User: What surface does this antibody Fv cover on its target, a bacterial YdhG-like domain-containing protein?

Target: MTSPAHQAIIDKIDPQKRQEIQQLHDLITSIVPDWEQWETKGIMGWGRYSYQGSSKACSGEWFHIGLSANKTGLSVYIIPSDENGMLPEQAKDKLGVASIGKSCIRTKSITKLNLPELEKLLKQAKSIIDS

Starting design: VH: QVQLQHSGGGLEQPGGSLRISCAASGFPYSHSDSSWVRQAPGKGLQWVSTIRASGGSTHYADSVRGRFTVSRDTSKNMVYLQMNSLRVEDTALYYCVKDQPPHPFWGQGTLVTVSS VL: DIQMTQSPATLSVSPGETVTLSCRASQSINDYLAWYRHKAGQAPMILVSGFGFRASGAPARFSGSGYGTEFTLTITSLQSEDFAVYYCLQDYGNRLTFGQGTKVEVK

Predicted complex (target, then binder):
């Protein structure tokens, strides 16, 4: 279900966006129900991994899947990669009306997304991590 | 521990060839884009080339296109830059950069000097 | 290629001041812009990644903003280690470009 950390973020999101965020949150959680829910930098994260760079300043923790909202729209982050790279950029022509980066899908509204394709990417990310 | 270890730098004459390499270890995901960035003495940072994770597509700055070739060996986590037809203006500190979230990771660089 | 123009070229300031550095792209790059601090003898340090996020190792005094063609890096309460050269980098397409740099030096 929704952790206290995620609920606190959802409660602060602009009411006009909250319903769409809740729908995306439900979708992600249904796919990765056993992944840790946590937050970093205002982003709701599923899964946690550590990285250690050449110094402590280049080390930290990050999420495998992330969700955030701001006044310009909604962002879904999908970090795991396969042999062809990061999953969002591989699907950029399939996701509907969205701005697609390497690991980020941004849209003004979920009504403009191809939700079946998004679900496919989320399941791929689960498979990469849980294998 | 994430590491990008450089090798292969040195001194070469104009028109010569040199290969530099970068070994990656300790990264949480094995497939990510790799780039070469250089800094000539007294100059700013300049992008040189990128090899994409998918399909190995390669991209080059205009100043090096046709002379430099980026490649990789994914089984060894190695990235290479083959530098042919070297020019004095290719003298620089060459960094390898691995673009893996949450942010790119940089090596310490290897020096390439081209002079007669 | 997309040209990245940084201003000012040099900024002379005192420790503790708040400064804003600018970067302009020759065409829209959405928010695919990163900021780096580069001190002599060290690898460049990322401060702000694409999407405006402060990098995990970057001090809280750094913040980035912008969209499209105009971008800024704000440094509140400059520290001694902040006297360095700063670069913006666009990562919009397959070809990356750096700005020419802004040198921040002590007044």
């Amino acid at each position: 279900m929704t952790s206290p950390a995620h609920q606190a973020i959802i409660d602060k999101i602009d009411p006009q966006k909250r319903q769409e965020i809740q729908q995306l949150h439900d979708l992600i959680t249904s796919i990765v129900p056993d992944w840790e829910q946590w937050e970093t930098k205002g982003i709701m994260g599923w899964g946690r991994y550590s990285y250690q760079g050449s110094s402590k300043a280049c080390s930290g923790e990050w999420f495998h899947i992330g969700l955030s909202a701001n006044k310009t729209g909604l962002s879904v982050y999908i970090i795991p990669s396969d042999e062809n790279g990061m999953l969002p950029e591989q699907a950029k022509d399939k996701l509907g009306v969205a701005s697609i980066g390497k690991s980020c899908i941004r849209t003004k509204s979920i009504t403009k997304l191809n939700l079946p394709e998004l679900e496919k990417l989320l399941k791929q990310a689960k498979s990469i991590i849980d294998s | 521990q994430v590491q990008l270890q450089h090798s292969g730098g040195g001194l070469e004459q104009p028109g010569g060839s040199l290969r530099i390499s970068c070994a990656a270890s300790g990264f949480p995901y094995s497939h990510s884009d790799s780039s070469w960035v250089r800094q000539a003495p007294g100059k700013g940072l300049q992008w040189v080339s990128t090899i994409r994770a998918s399909g190995g597509s390669t991209h080059y700055a205009d100043s090096v296109r046709g002379r430099f070739t980026v490649s990789r060996d994914t089984s060894k986590n190695m990235v290479y830059l083959q530098m042919n037809s070297l020019r004095v203006e290719d003298t620089a500190l060459y960094y390898c950069v691995k673009d893996q979230p949450p942010h790119p990771f940089w090596g310490q660089g290897t020096l390439v000097t081209v002079s007669s | 290629d997309i040209q990245m123009t940084q201003s000012p070229a040099t900024l002379s300031v005192s420790p503790g001041e708040t400064v804003t550095l600018s970067c302009r792209a020759s065409q829209s790059i959405n928010d695919y812009l990163a900021w780096y601090r580069h001190k002599a003898g060290q690898a460049p340090m990322i401060l702000v990644s694409g999407f405006g996020f402060r990098a995990s190792g970057a001090p809280a005094r750094f913040s980035g903003s912008g969209y499209g063609t105009e971008f800024t890096l704000t440094i509140t309460s400059l520290q001694s280690e902040d006297f360095a050269v700063y670069y913006c980098l666009q990562d919009y397409g397959n070809r990356l470009t750096f700005g020419q740099g802004t040198k921040v030096e002590v007044k």

Expert: It covers strands and loops carrying an aromatic patch (Y49, Y51, W62), an acidic stretch (D82, E83, E89) and basic K102 and R106. Structures and binding changes alike are computed, with no measurement behind them. Binder residues are marked heavy or light, and unmarked ones are the target's. Numbering is sequential along each chain.

User: How does heavy H31K change affinity?

Expert: Probably lowers it. Lysine keeps the backbone hydrogen bond to S81 and adds one to E83, but loses histidine's packing against D82. This acidic loop may value a ring above a positive charge.

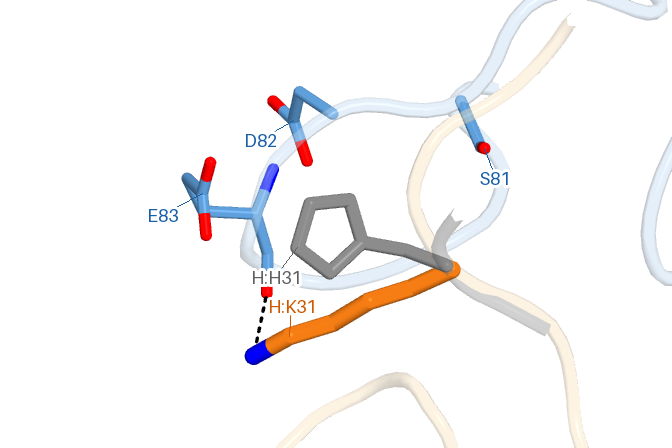
Heavy H31K near S81, D82 and E83, with the old side chain gray, the new one orange and target residues blue. The close-ups each come from a single predicted structure, whose polar contacts are dashed; some don't hold up in repeat predictions, and the text doesn't count them.

User: Do heavy R52L, heavy P101A and light F51Y bring stronger binding?

Expert: No, predicted binding weakens. Leucine cannot keep the salt bridge to E89, alanine loses M86, and tyrosine moves from C104 and R106 to K102 and S103. The pose shifts too, separating heavy D33 from K102, so the cause is hard to assign.

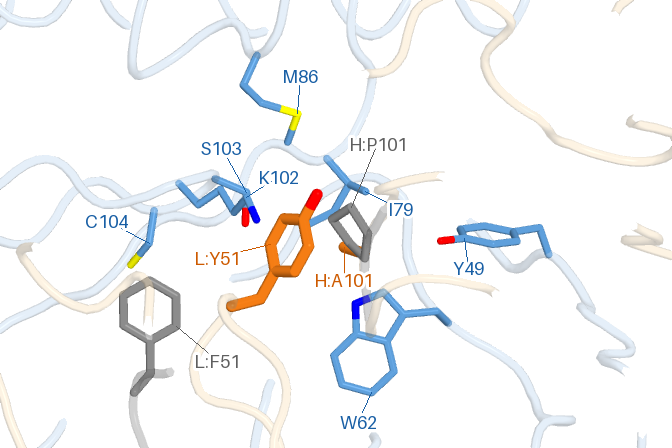
Heavy P101A and light F51Y with I79, M86, K102, S103 and C104.

User: Would the antibody bind better or worse after light Y92D?

Expert: Better, by prediction, so this becomes the working design. Neither side chain steadily contacts the target. Elsewhere, light F51 trades R106 for Y77, light F53 reaches K41, and hydrogen bonds to N84 and I100 disappear. These shifts don't clearly explain the gain.

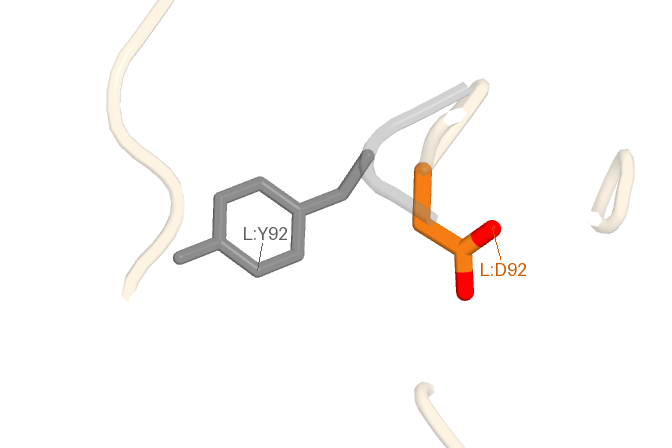
Light Y92D, with no target residue close enough to draw.

User: Judge the light D31S variant: does binding drop?

Expert: No, it is expected to hold steady. Serine gives up the salt bridge to R106, suggesting that this pair contributes little overall. The working design keeps aspartate.

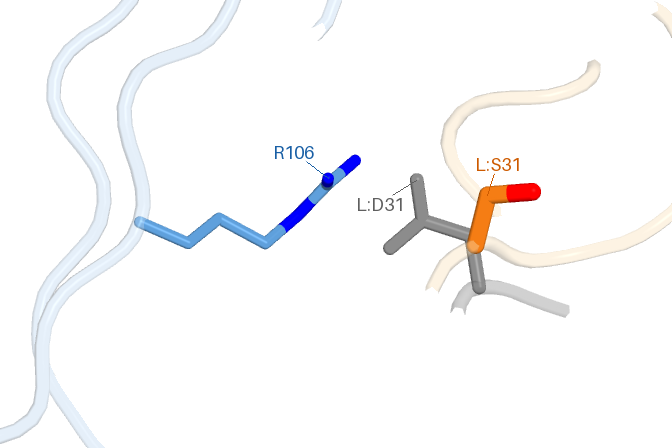
Light D31S beside R106.

User: If we swap in light N30S, does the antibody hold on any differently?

Expert: Not really; modelled binding is about the same. Asparagine only grazes S99 and serine makes no lasting contact, so little seems at stake. Asparagine stays.

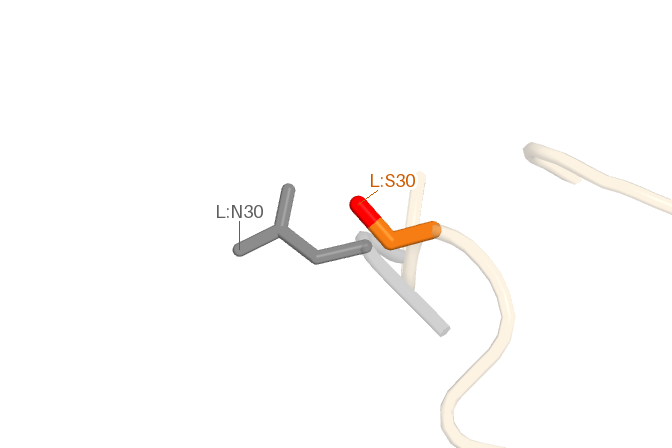
Light N30S, with the old binder overlaid on the new pose.

User: Would the variant with heavy D99N, heavy P102G and light G93P be preferred?

Expert: No, the working design is predicted to bind better. Asparagine loses the K102 salt bridge, although the new light-chain proline rests against that lysine. Glycine gives up packing with Y51 and W62, and heavy P101 lets go of Y49 and I79. A floppier heavy CDR3 is one possible cause.

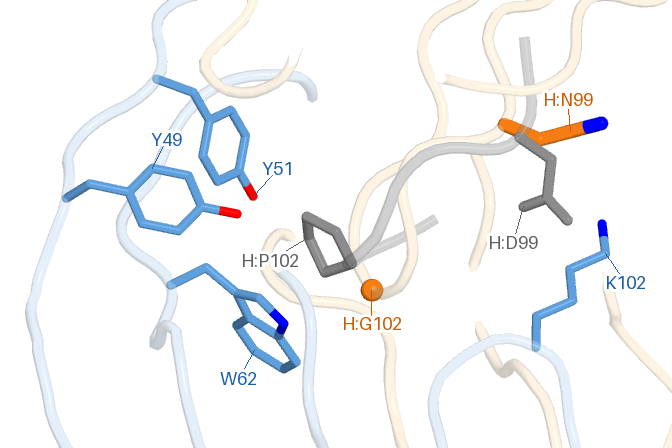
Heavy P102G and D99N with Y49, Y51, W62 and K102.

User: How do heavy P101F, light F51V and light G93E change affinity?

Expert: They probably lower it. Phenylalanine keeps Y49 and I79 while exchanging M86 for W62. The smaller valine loses Y77, and glutamate forms no salt bridge with nearby K102. Lost aromatic packing or altered loop shape could be responsible.

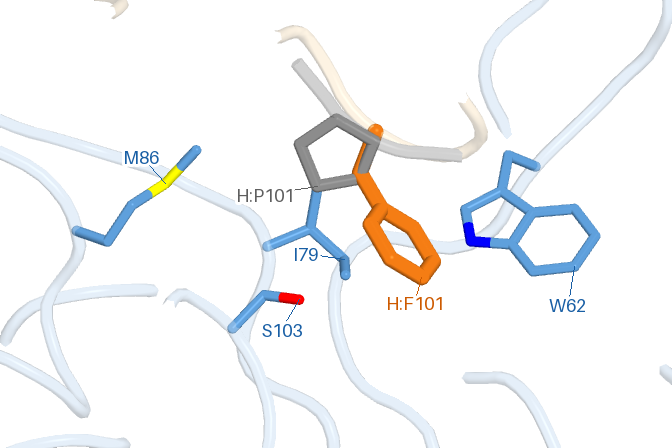
Heavy P101F among W62, I79, M86 and S103.

User: Do heavy Y29M, light D31Q and light F53L strengthen binding?

Expert: No, computed binding weakens. Methionine still lies against Y49, I79 and P80, but lacks the hydroxyl to bond with H64. Glutamine drops the R106 salt bridge, and leucine keeps I43 but loses K41. No single loss can be blamed.

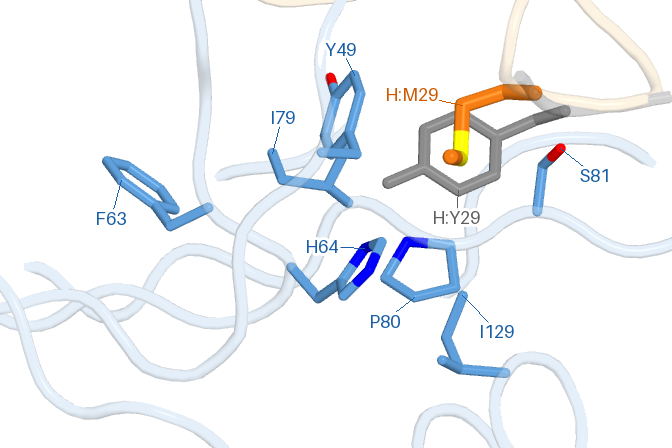
Heavy Y29M among Y49, H64, I79 and P80.

User: Would binding be better or worse after heavy H31Y, heavy S54G and light N30D?

Expert: Better, in the prediction, and all three join the working design. Tyrosine keeps histidine's contacts and adds packing against S81, consistent with that loop favoring a ring. Glycine gives up a backbone hydrogen bond with N84, while aspartate gains a hydrogen bond to S99. The credit belongs to the set.

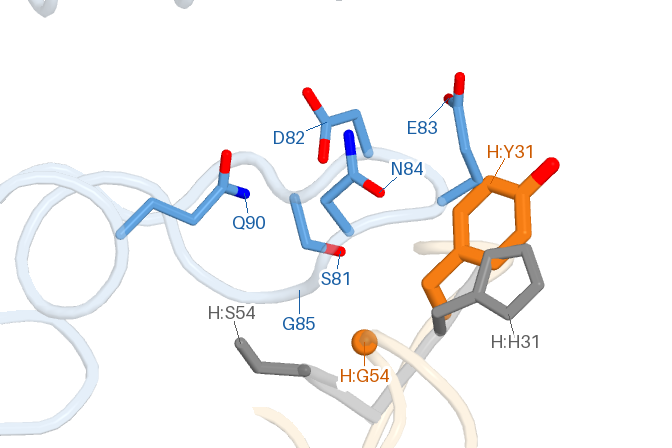
Heavy H31Y and S54G along the target loop from S81 to G85.

User: Judge heavy F105L: does binding drop?

Expert: Yes, it is predicted to drop. Phenylalanine sits against Y51, whereas leucine finds no steady partner. As the only mutation here, it suggests that the ring's reach and flat face matter.

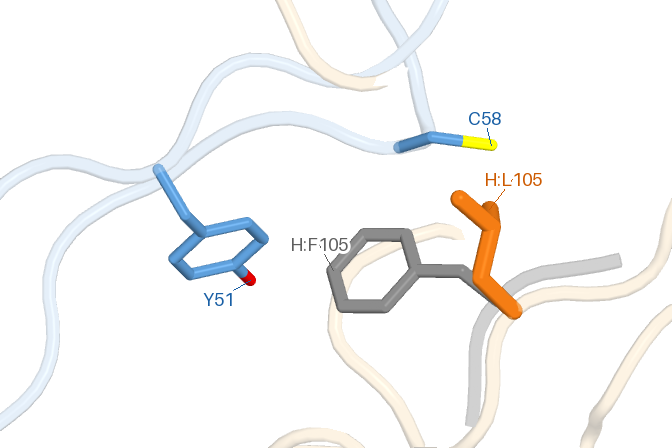
Heavy F105L near Y51 and C58.

User: With heavy S32G swapped in, is the hold any different?

Expert: Not really; it should be much as before. Neither residue engages the target steadily, which may be why, and serine stays.

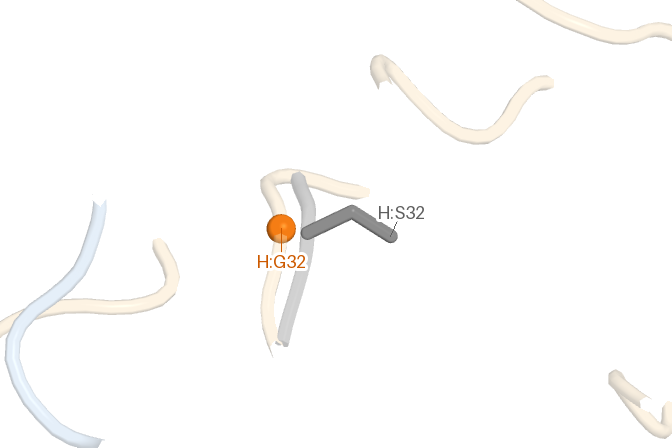
Heavy S32G, with no target residue in drawing range.

User: Would the variant with heavy Y29R, light F53E and light R54G be preferred over the working design?

Expert: No; neither is predicted to bind better, so it isn't adopted. Arginine abandons tyrosine's contacts, including Y49, H64 and I79, and glutamate only brushes I43 and Y77. Glycine removes a positive charge near K41. That relief might offset the lost packing, but the contacts don't settle it.

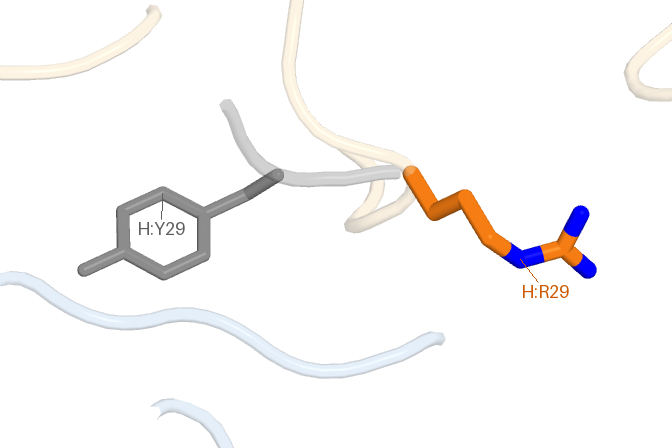
Heavy Y29R, with the old binder overlaid on the new pose.

User: How do heavy R52K, light F51P and light G93S change affinity?

Expert: They probably leave it unchanged, and none is kept. Lysine preserves the E89 salt bridge, though it sits near the like-charged K102. Proline loses C104, while serine adds a hydrogen bond to E89. Gains and losses may cancel.

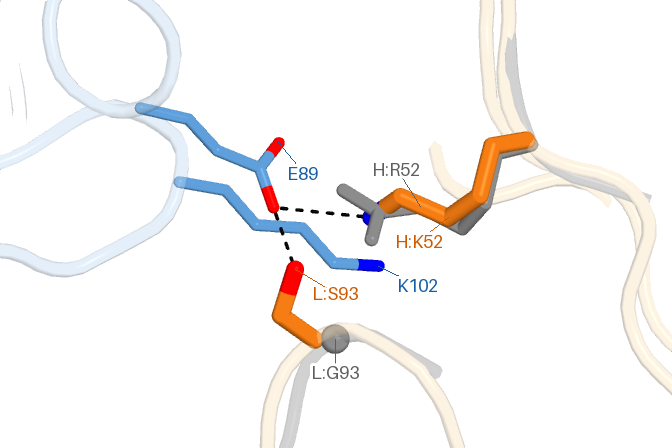
Heavy R52K and light G93S with E89 and K102.

User: Do heavy G54A, light D30N and light F53L bring stronger binding?

Expert: No; predicted binding matches the working design, which stands. Alanine meets N84, asparagine keeps the S99 hydrogen bond without a charge, and leucine trades I43 and Y77 for K41 and W62. These positions seem to tolerate modest changes.

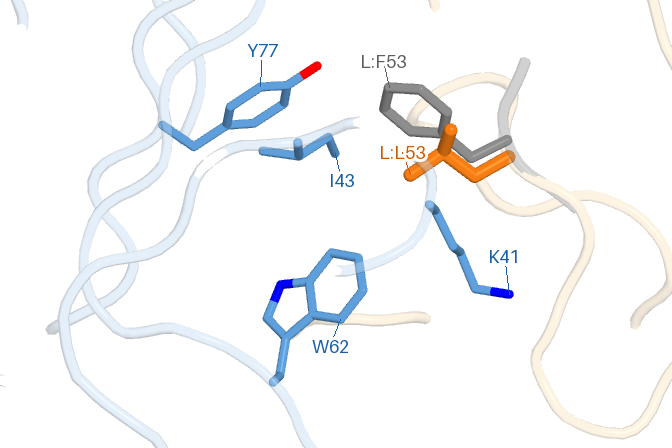
Light F53L among K41, I43, W62 and Y77.

User: Would the antibody bind better or worse after heavy P101R, heavy P102S and light F53Y?

Expert: Far worse, the prediction says. Arginine leaves Y49, I79 and M86 and puts a positive charge beside K102. Serine loses proline's packing with Y51 and W62, although heavy H103 moves onto both. Tyrosine exchanges Y77 for K41. Charge repulsion and lost loop stiffness are plausible causes.

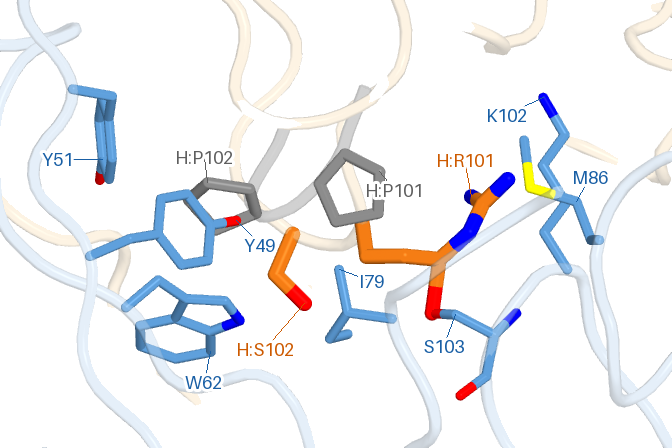
Heavy P101R and P102S with Y49, Y51, W62, I79, M86 and K102.

User: Judge the variant with heavy Y31V, heavy F105L and light G93L: does binding drop?

Expert: Yes, predicted binding drops sharply. Valine only skims S81 through E83, heavy L105 again loses Y51, and light L93 leans on K102. Heavy F105L is unfavorable alone, and removing a second ring may deepen the loss.

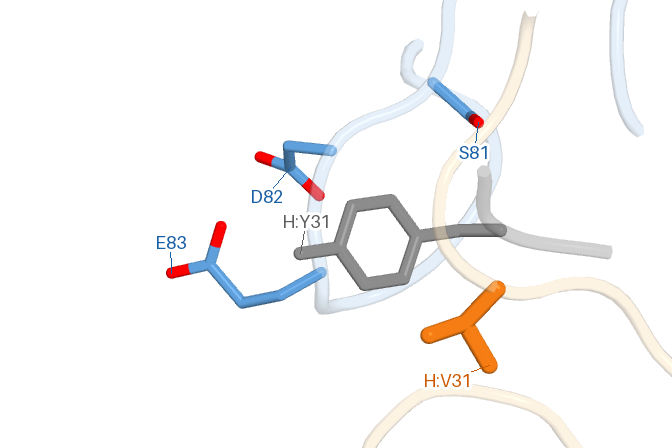
Heavy Y31V beside S81, D82 and E83.

User: If we swap in heavy D99T, heavy P104D and light G52L, does the hold change?

Expert: Yes, it is expected to improve, and all three are carried forward. Threonine gives up the K102 salt bridge, and the other two positions have no steady target contact before or after. Heavy P101 leaves Y49, I79 and M86, while hydrogen bonds form from heavy Q100 to S81 and the I79 backbone, and from heavy Y29 to Y49. The benefit may come indirectly, from a rearranged heavy CDR3.

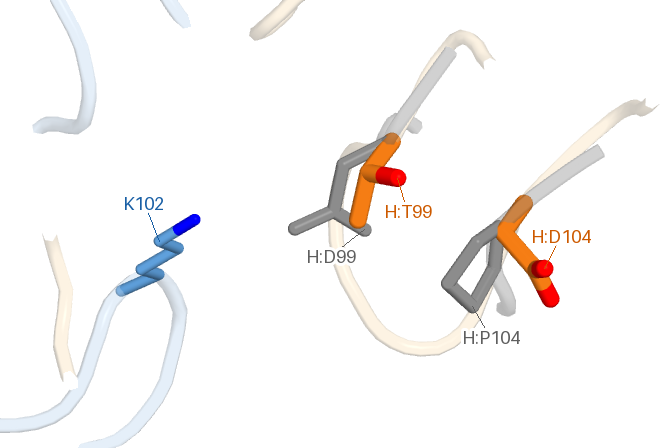
Heavy D99T and P104D with K102.

User: Which design comes out best overall?

Expert: This working design, predicted to bind far better than the start. It carries heavy H31Y, S54G, D99T and P104D, plus light N30D, G52L and Y92D.

Final design: VH: QVQLQHSGGGLEQPGGSLRISCAASGFPYSYSDSSWVRQAPGKGLQWVSTIRAGGGSTHYADSVRGRFTVSRDTSKNMVYLQMNSLRVEDTALYYCVKTQPPHDFWGQGTLVTVSS VL: DIQMTQSPATLSVSPGETVTLSCRASQSIDDYLAWYRHKAGQAPMILVSGFLFRASGAPARFSGSGYGTEFTLTITSLQSEDFAVYYCLQDDGNRLTFGQGTKVEVK

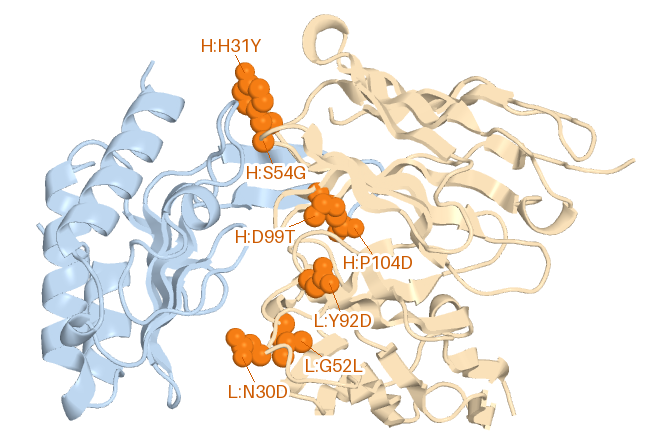
The final complex, with the target pale blue, the binder pale orange and mutated side chains as orange spheres.

User: What does this target want from a binder?

Expert: The predictions favor aromatic rings at heavy 105, against Y51, and heavy 31, along S81 to E83. They also favor prolines at heavy 101 and 102, which end up against K102 and W62. Every variant replacing either fares worse, though always alongside other mutations.

In the confidently modelled final interface, heavy D33 and light D91 pair with K102, and E89 takes a positive residue at heavy 52, where lysine also seems acceptable. Salt bridges from light 31 and heavy 99 appear dispensable. Heavy Y29 covers Y49, H64 and I79, and light F51 and F53 meet Y77, yet each ring can be replaced in some combination without a predicted cost.

The predictions argue against leucine at heavy 105, lysine at heavy 31 and, less directly, valine at heavy 31 or arginine at heavy 101 beside K102.